# Fitting a Nanobody to a Helix-Turn-Helix Regulator

## The target and the starting design

The target is a helix-turn-helix transcriptional regulator from Acidobacteriota, a member of a broad class of proteins that typically bind DNA. The sequence shown may be one domain of it.

Target sequence: MGKLTDKEAAQIAKALGDPNRLAIYAQIARGEELYCGEICERHSISAATISHHLKVLTDLGLVTSRKEGLNVYYRSQPEKIAAYRKYLTELGGK

The binder is a nanobody, a single antibody domain that usually meets its target through three loops, CDR1, CDR2 and CDR3.

Starting design: QVQLVESGGGSVQAGGSLRLSCAASGSNSGNYFMAWFRQAPGKGREGVAVINLEPVYADAVKGRFTISQDNAKNTLYLQMNSLKPEDTAMYYCAAVPPSRAGDDLGSEGSWAYWGQGTQVTVSS

In silico complex, binder last:
């Protein structure tokens, strides 16, 4: 679990600051592994918009995908969110 | 409801390239998973590429084929490079609302809407 720079922490904060993207992240983080159809069922926004949100989350390492045949499954990366929690804790004092 | 019309098929020599198009009309195509399937003579339809939340490819075409979308034109594309005789098949465009998708997007049973197909023939 690496230490986050100020720039990395800002990128995560910006990513999780969008209400739809936060809701998608939270859904994935509560499950063990979610099939792409399950993610789309839960949200009223289009699949294209969900795809954009997931790309932001995966580029930052908050979510990863696994492919099996023509299917895709999503999983949260607990190490990245833990690093962000630690960053925030250190801002609040020692 | 969505209607799908494929085009761009044809005959090419092995090693050649083709670009398939699938024009979607009707209701909001941004709310559909989209795919290309193919069917060789005497075989079932098999999944080639899916664009749902990200592009996914069958192993046989990975690195040679690219699936893409142009939302402004409601058009799905399949760029096919380094074509082989084994790629000879009728190619179909498919769509499904995510809420109605089956649990295996490689299976033709998971898809609700289909085009009429476009033939690709690759000669050696």
């Amino acid at each position: 679990m690496g230490k986050l720079t100020d720039k990395e922490a800002a990128q995560i904060a910006k990513a999780l600051g969008d209400p739809n993207r936060l809701a998608i992240y939270a859904q994935i983080a509560r499950g063990e592994e979610l099939y792409c159809g399950e993610i789309c069922e839960r949200h009223s926004i289009s699949a294209a918009t969900i795809s954009h949100h997931l790309k932001v989350l995966t580029d930052l390492g908050l979510v990863t995908s696994r492919k099996e045949g023509l299917n895709v499954y999503y999983r949260s990366q607990p190490e990245k969110i833990a690093a962000y929690r630690k960053y925030l804790t250190e801002l609040g004092g020692k | 409801q969505v209607q799908l019309v494929e085009s761009g098929g044809g005959s090419v020599q092995a090693g050649g390239s083709l670009r398939l198009s699938c024009a979607a009309s009707g209701s909001n195509s941004g709310n559909y998973f989209m795919a290309w399937f193919r069917q060789a003579p005497g075989k079932g339809r098999e999944g080639v590429a899916v664009i749902n939340l990200e592009p996914v490819y069958a192993d046989a075409v990975k690195g040679r084929f690219t699936i893409s979308q142009d939302n402004a034109k409601n058009t799905l594309y399949l760029q096919m490079n380094s074509l082989k005789p084994e790629d000879t098949a009728m190619y179909y465009c498919a769509a499904v609302p995510p809420s109605r998708a089956g649990d295996d997007l490689g299976s033709e049973g998971s898809w609700a809407y289909w085009g009429q197909g476009t033939q690709v023939t690759v000669s050696s």

Residues are numbered sequentially along each chain as shown, not by an antibody scheme. Every structure and every outcome described here is a model's prediction; none has been measured in the laboratory.

In the starting model, the nanobody sits across two kinds of surface. One is helical and largely nonpolar, including target residues Cys36, Ile39, Cys40, Ala47, Ile50 and Leu54. The other is more mixed, formed by strands and loops that include target residues Ser65, Lys67, Leu70, Asn71, Val72, Tyr73 and Tyr74.

Binder Leu53, in CDR2, lies against the helical surface, and its backbone hydrogen-bonds to target Ser51. Binder Phe33, in CDR1, rests nearby on Cys36, Gly37 and Cys40. Next to Leu53, binder Glu54 turns to the strands, forming a salt bridge with Lys67 and hydrogen bonds to Ser65 and Tyr74. Binder Val56 contacts Lys67 and Leu70. In CDR3, binder Asp104 hydrogen-bonds to Asn71, while Leu105 contacts Tyr35 and uses its backbone to hydrogen-bond to Asn71.

Each mutant below is compared with the working design, meaning the best one so far.

## p.Asp103Glu, p.Asp104Asn and p.Leu105Gln

This mutant makes three neighbouring changes in CDR3: p.Asp103Glu, p.Asp104Asn and p.Leu105Gln. It is predicted to bind more tightly than the starting design and becomes the working design.

Asp103 had only slight contact with target Tyr35 and Asn71. Glu103 lies against Tyr35 and Tyr73 and hydrogen-bonds to Tyr73. There are losses too: Asn104 gives up the hydrogen bond that Asp104 made to Asn71, and Gln105 no longer contacts Tyr35, though its backbone still bonds to Asn71. Glutamate's longer side chain probably helps it reach Tyr73, but the three changes came together, so the gain cannot be assigned to any one of them.

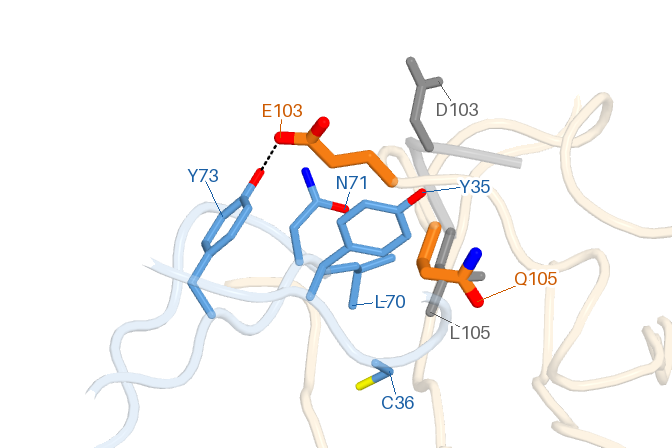
Close-up of p.Asp103Glu and p.Leu105Gln, with the old side chains in gray, the new ones in orange, and target residues including Tyr35, Asn71 and Tyr73 in blue. The close-ups each come from a single predicted structure, whose polar contacts are dashed; the text goes by what most predictions agree on, which may be fewer bonds.

## p.Glu103Asn

The change p.Glu103Asn is tested alone in CDR3. Predicted affinity is lower, and the working design keeps Glu103.

Glu103 contacted both Tyr35 and Tyr73 on the target and hydrogen-bonded to Tyr73. Asn103 keeps the contact with Tyr35 but loses Tyr73 entirely. Its backbone gains a hydrogen bond to target Asn71, which does not appear to compensate. A likely reason is that asparagine's side chain is too short to hold the tyrosine contact.

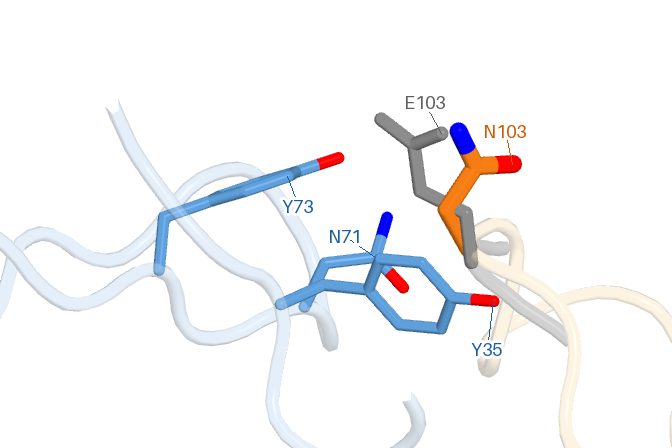
Close-up of p.Glu103Asn, with target residues Tyr35, Asn71 and Tyr73.

## p.Phe33Tyr, p.Glu103His and p.Gly106Val

This mutant combines p.Phe33Tyr in CDR1 with p.Glu103His and p.Gly106Val in CDR3. It is predicted to bind far more weakly, so none of the three is carried forward.

In the working design, Phe33 sits on target Cys36, Cys40 and Ala47, Glu103 engages Tyr35 and Tyr73, and Gly106 lies close to Leu70 and Asn71 with little contact. In the mutant, the model cannot place any of the three new residues reliably. That leaves no dependable contacts from which to explain the drop, and nothing here separates the effects of the three changes.

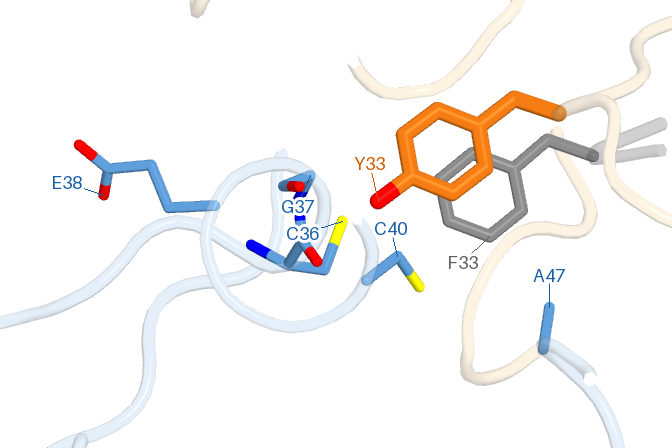
Close-up of p.Phe33Tyr from this mutant, with target residues including Cys36, Gly37, Cys40 and Ala47.

## p.Val56Tyr

Here p.Val56Tyr places a large aromatic side chain in CDR2. The change is predicted to diminish binding greatly, and Val56 stays in the working design.

Val56 contacted target Lys67, Leu70 and Val72. Tyr56 keeps Lys67 and Val72 but loses Leu70. Nearby, binder Glu54 loses its salt bridge with Lys67 and its contact with Val72, and Leu53 loses Leu54. A new contact between binder Ser99 and target Glu41 is small by comparison. The bulky ring probably does not fit this spot without disturbing its neighbours.

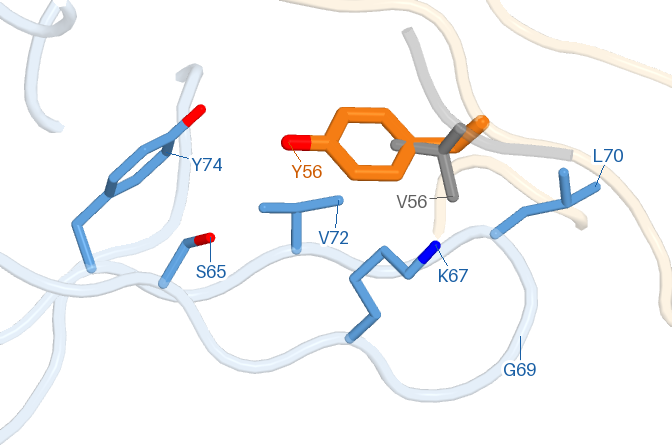
Close-up of p.Val56Tyr, with target residues including Lys67, Leu70, Val72 and Tyr74.

## p.Phe33Asn

The change p.Phe33Asn swaps an aromatic side chain in CDR1 for a small polar one. The mutant is predicted to bind more weakly, and Phe33 is retained.

Phe33 rested on target Cys36, Cys40 and Ala47. Asn33 has only slight contact with Cys36 and Ala47, and none with Cys40. Binder Glu54 also loses its salt bridge with Lys67 and its contact with Tyr74, while Gln105 gains contact with Leu70. Asparagine is smaller and more polar than phenylalanine, which probably makes it a poor substitute on this nonpolar patch.

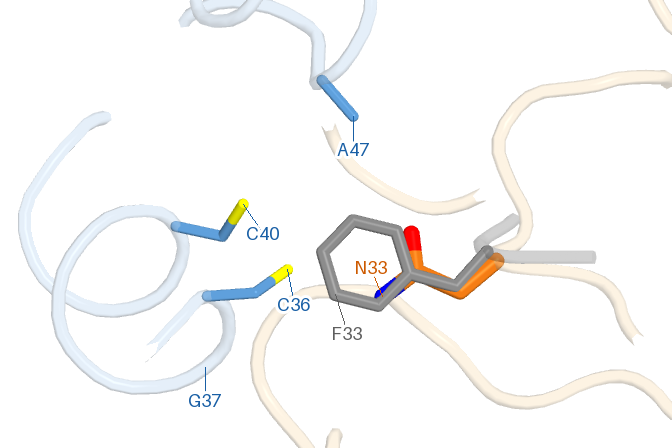
Close-up of p.Phe33Asn, with target residues Cys36, Gly37, Cys40 and Ala47.

## p.Glu54Gln, p.Asn104Ala and p.Gln105Leu

Three changes come together: p.Glu54Gln in CDR2, with p.Asn104Ala and p.Gln105Leu in CDR3. Predicted affinity is lower, and all three are set aside.

Glu54 made a salt bridge with target Lys67 and hydrogen bonds to Ser65 and Tyr74. Gln54 keeps only the bond to Tyr74, along with contact with Val72. Position 104 still has little contact with Asn71, and the backbone of residue 105 still bonds to it. The clearest loss is therefore at position 54, where neutral glutamine cannot form a salt bridge with lysine. That is suggestive only, because no mutant tests this change alone.

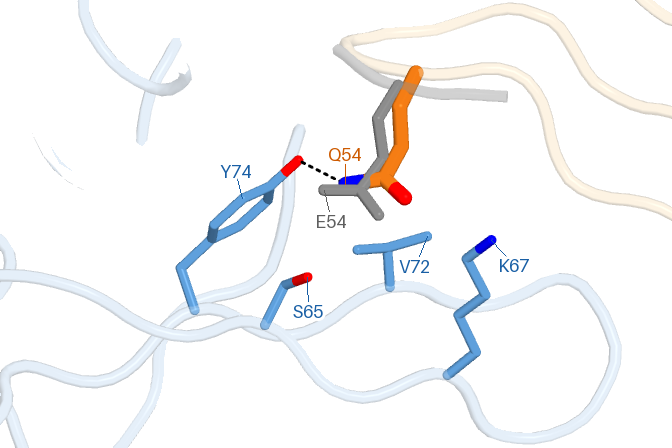
Close-up of p.Glu54Gln, with target residues Ser65, Lys67, Val72 and Tyr74.

## p.Leu53Arg

The change p.Leu53Arg puts a long, positively charged side chain in the middle of CDR2. It is predicted to bind far more weakly, and Leu53 remains.

Leu53 touched target Cys36, Ile39, Cys40, Ala47, Ile50, Ser51, Leu54 and Tyr74, and its backbone hydrogen-bonded to Ser51. The model finds no reliable position for Arg53, so its own contacts cannot be read. Charge is probably unwelcome among so many nonpolar neighbours.

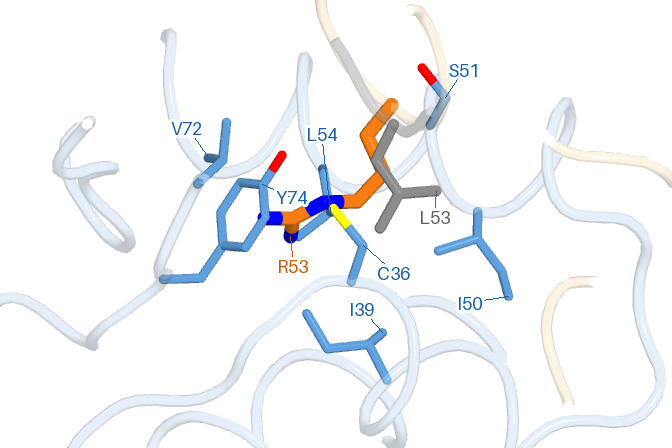
Close-up of p.Leu53Arg, with the mutant laid onto the earlier design's pose and target residues including Cys36, Ile50, Leu54 and Tyr74.

## p.Asn52Ser

In CDR2, p.Asn52Ser replaces one small polar residue with a smaller one. Predicted affinity is higher, and Ser52 joins the working design.

Asn52 rested on target Cys36, and so does Ser52. The only other recorded difference is that binder Glu54 gains contact with target Lys67, with which it already formed a salt bridge. These contacts do little to explain the improvement.

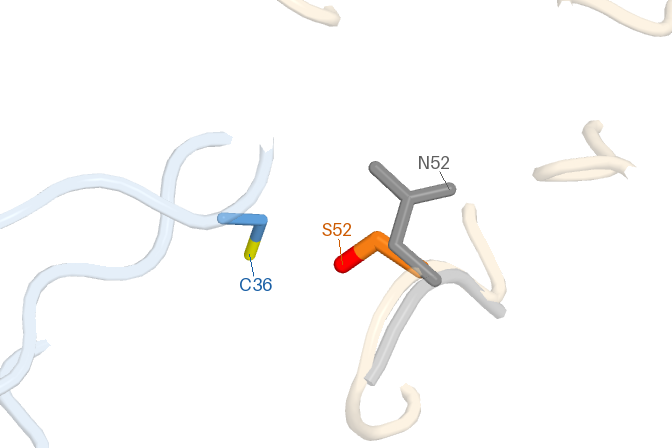
Close-up of p.Asn52Ser, with target residue Cys36.

## p.Leu53His

This mutant returns to the centre of CDR2 with p.Leu53His. It is predicted to bind far more weakly, so the working design still has Leu53.

His53 keeps contact with target Cys36, Ile50, Ser51, Leu54 and Tyr74 but loses Ile39, Cys40 and Ala47. A side-chain hydrogen bond to Ser51 takes the place of the backbone one. Elsewhere, binder Pro98 gains Ala47 and Glu54 loses contact with Tyr74. Histidine is more polar than leucine, which probably suits it less well to this largely nonpolar surface, as with arginine.

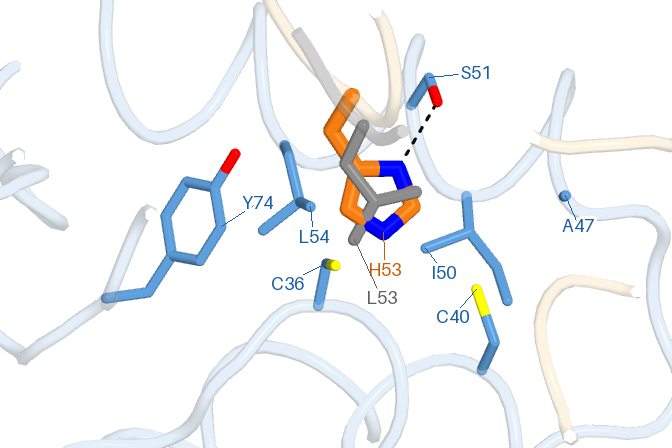
Close-up of p.Leu53His, with target residues including Cys36, Cys40, Ala47, Ile50 and Ser51.

## p.Phe33Tyr

The change p.Phe33Tyr, seen earlier in a triple mutant, is now made alone. It is predicted to diminish binding greatly, and Phe33 stays.

Tyr33 keeps target Cys36 and Ala47 but loses Cys40. Binder Ser52 also loses Cys36, and Leu53 loses Ile39, while Pro98 gains Ala47. Tyrosine is phenylalanine with an added polar hydroxyl group, which may be poorly tolerated beside this nonpolar patch. Even so, these modest contact losses do not account for so large a drop.

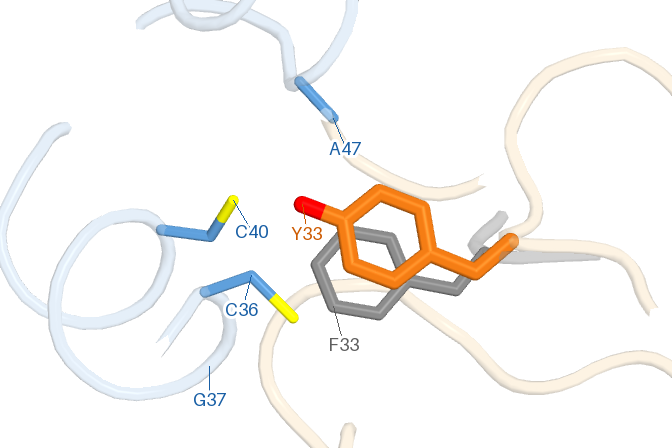
Close-up of p.Phe33Tyr made alone, with target residues Cys36, Gly37, Cys40 and Ala47.

## p.Val56Leu

At position 56 in CDR2, p.Val56Leu exchanges one nonpolar side chain for a slightly larger one. The mutant is predicted to bind more tightly, and Leu56 enters the working design.

Leu56 keeps Val56's contacts with target Lys67, Leu70 and Val72 and adds Asn71. Binder Pro98 gains Ala47, and the side chain of Gln105 hydrogen-bonds to the backbone of Leu70. Against this, Glu54 loses its hydrogen bond to Ser65 and its contact with Tyr74. Leucine probably offers more nonpolar contact than valine without the bulk of tyrosine's ring.

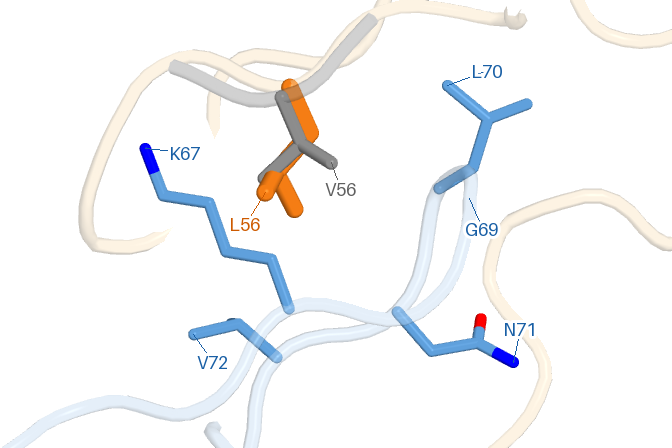
Close-up of p.Val56Leu, with target residues Lys67, Gly69, Leu70, Asn71 and Val72.

## p.Pro55Ile

The change p.Pro55Ile falls between Glu54 and Leu56 in CDR2. It is predicted to boost binding, and Ile55 is carried forward.

Both Pro55 and Ile55 have only slight contact with target Lys67, so the benefit does not come from an obvious new contact of the residue's own. Binder Glu54 regains its hydrogen bond to Ser65, while Ser52 loses Cys36. This mixed exchange leaves the improvement largely unexplained.

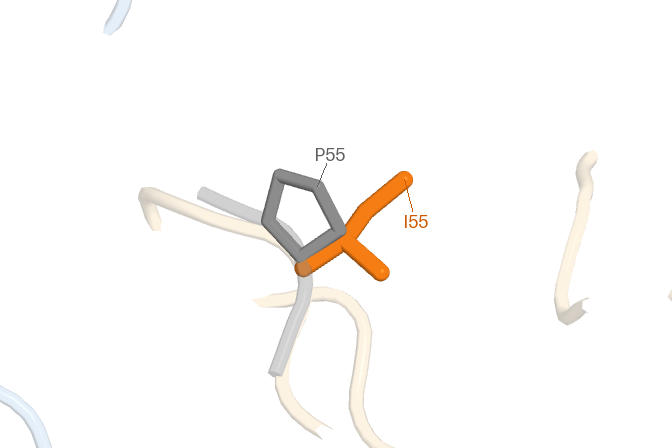
Close-up of p.Pro55Ile, with no target residue close enough to be drawn.

## p.Gly106Leu

In CDR3, p.Gly106Leu adds a sizeable nonpolar side chain where there was none. Predicted affinity is far lower, and Gly106 is kept.

Gly106 lay close to target Leu70 and Asn71 with little contact. Leu106 rests firmly on Leu70, and binder Glu54 gains Val72, yet Gln105 loses its side-chain hydrogen bond to the backbone of Leu70. The added contact evidently does not offset the cost. One plausible reason is that there is little room here for a side chain.

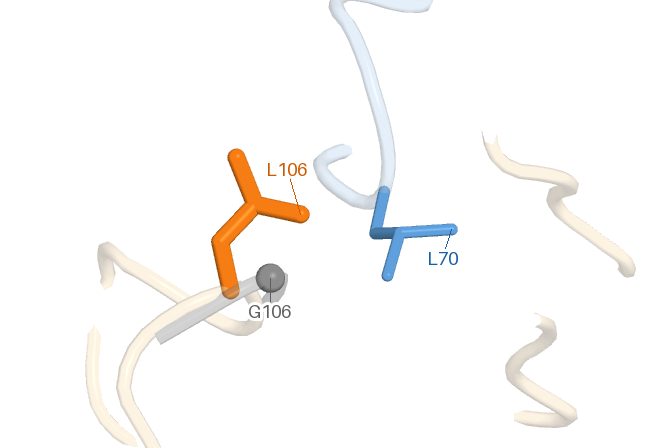
Close-up of p.Gly106Leu, with target residue Leu70.

## p.Gly106Lys

The same glycine is replaced by a long, charged residue in p.Gly106Lys. This mutant is predicted to bind more weakly, and the working design is unchanged.

Like leucine, Lys106 contacts target Leu70. Binder Gln105 also touches Leu70 through its side chain, but again loses the hydrogen bond to that residue's backbone, while Glu54 gains Val72. The limited space suggested for leucine could apply to lysine as well.

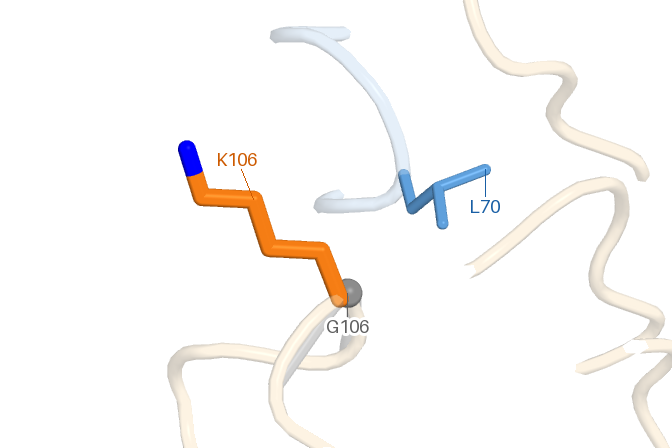
Close-up of p.Gly106Lys, with target residue Leu70.

## p.Asn104Ser

In CDR3, p.Asn104Ser shortens a polar side chain. Predicted affinity is about the same, and Asn104 stays.

Asn104 had only slight contact with target Asn71, and Ser104 is no different. With so little at stake in the contacts, a near-neutral result is unsurprising.

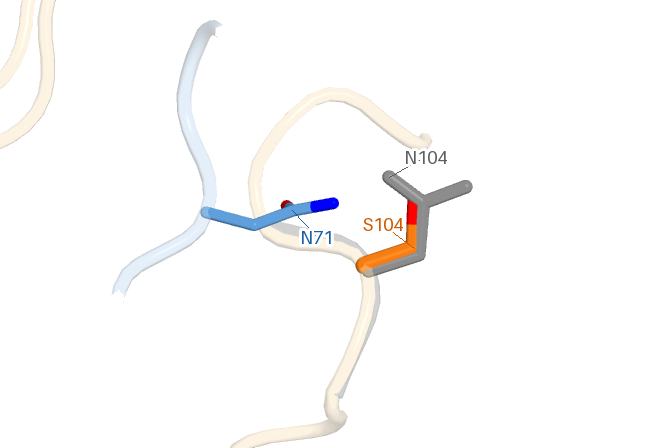
Close-up of p.Asn104Ser, with target residue Asn71.

## p.Asn104Lys

The change p.Asn104Lys tries a long, positively charged side chain at the same position. It leaves predicted affinity essentially unchanged, and it is not adopted.

Lys104 makes a hydrogen bond to target Tyr73 that Asn104 did not. The new bond brings no predicted benefit, a reminder that an extra contact in a model need not mean tighter binding.

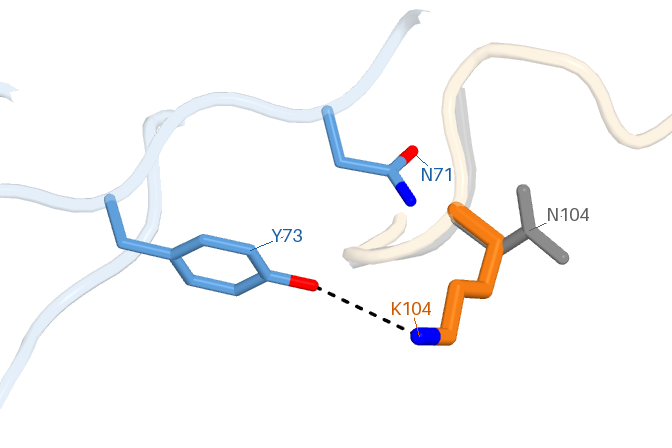
Close-up of p.Asn104Lys, with target residues Asn71 and Tyr73.

## p.Asn31Val

In CDR1, p.Asn31Val replaces a polar side chain with a nonpolar one. The mutant is predicted to bind about as tightly as the working design, which keeps Asn31.

The side chain of Asn31 hydrogen-bonded to the backbone of target Ala47. Val31 cannot make that bond and has no lasting contact with the target. The bond therefore seems to contribute little overall, or its loss is offset in a way the contacts do not reveal.

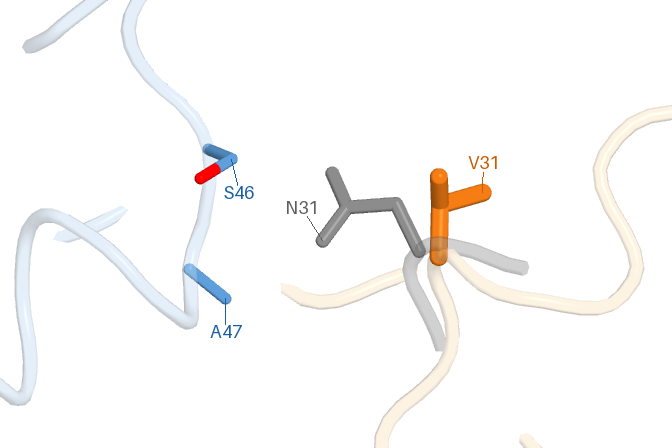
Close-up of p.Asn31Val, with target residues Ser46 and Ala47.

## p.Ala58Ser

At the far end of CDR2, p.Ala58Ser adds a small hydroxyl group. Predicted affinity is nearly identical, and Ala58 remains.

Ala58 had slight contact with target Leu70, whereas Ser58 rests on it more fully. Meanwhile, binder Leu56 loses Asn71. The small gain and small loss may roughly cancel.

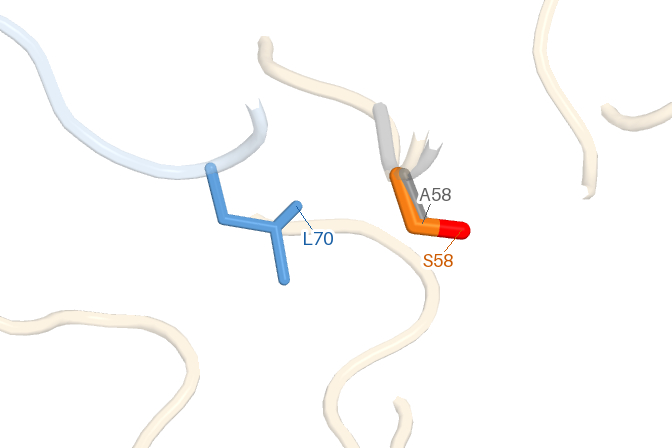
Close-up of p.Ala58Ser, with target residue Leu70.

## The final design

The best design is the one reached with p.Pro55Ile. Relative to the start, it carries p.Asn52Ser, p.Pro55Ile, p.Val56Leu, p.Asp103Glu, p.Asp104Asn and p.Leu105Gln, and it is predicted to bind far more tightly.

Final design: QVQLVESGGGSVQAGGSLRLSCAASGSNSGNYFMAWFRQAPGKGREGVAVISLEILYADAVKGRFTISQDNAKNTLYLQMNSLKPEDTAMYYCAAVPPSRAGENQGSEGSWAYWGQGTQVTVSS

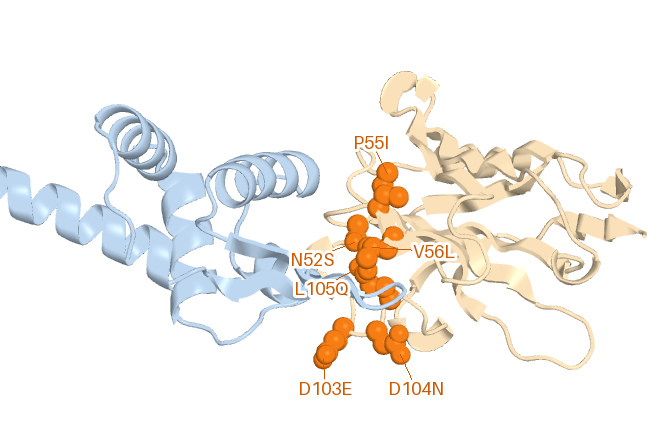
The whole final complex, with the target in pale blue, the binder in pale orange, and the side chains that differ from the start as orange spheres.

## What this target wants from a binder

The predictions favor a nonpolar centre flanked by well-placed polar groups. At the centre, binder position 53 calls for leucine against the helical surface around Cys36, Ala47, Ile50 and Leu54; arginine and histidine both cost a great deal. Position 33 favors phenylalanine beside Cys36 and Cys40. Asparagine is predicted to be worse and tyrosine far worse, so being aromatic is not enough.

Position 56 suits a mid-sized nonpolar side chain against Lys67, Leu70 and Val72. Leucine is preferred to valine, and tyrosine is strongly disfavored. Beside it, Glu54 pairs its negative charge with Lys67 and hydrogen-bonds to Ser65 and Tyr74. Keeping that charge looks sensible, although its removal was tested only alongside other changes.

In CDR3, position 103 favors glutamate, which reaches Tyr35 and Tyr73, over the shorter asparagine. Its advantage over aspartate is less certain, because that change came in a group. The same caution applies to glutamine at position 105, which was never compared with leucine on its own. Position 106 is best left as glycine: leucine and lysine both lower predicted affinity despite touching Leu70.

Serine at position 52 and isoleucine at position 55 are also favored, for reasons the contacts do not make clear. Positions 31, 58 and 104 tolerated the single changes tried in the later designs, so they offer some freedom but no demonstrated gain. The broader lesson is to protect the nonpolar centre and the charge pairing first, and not to assume that an added contact will improve binding.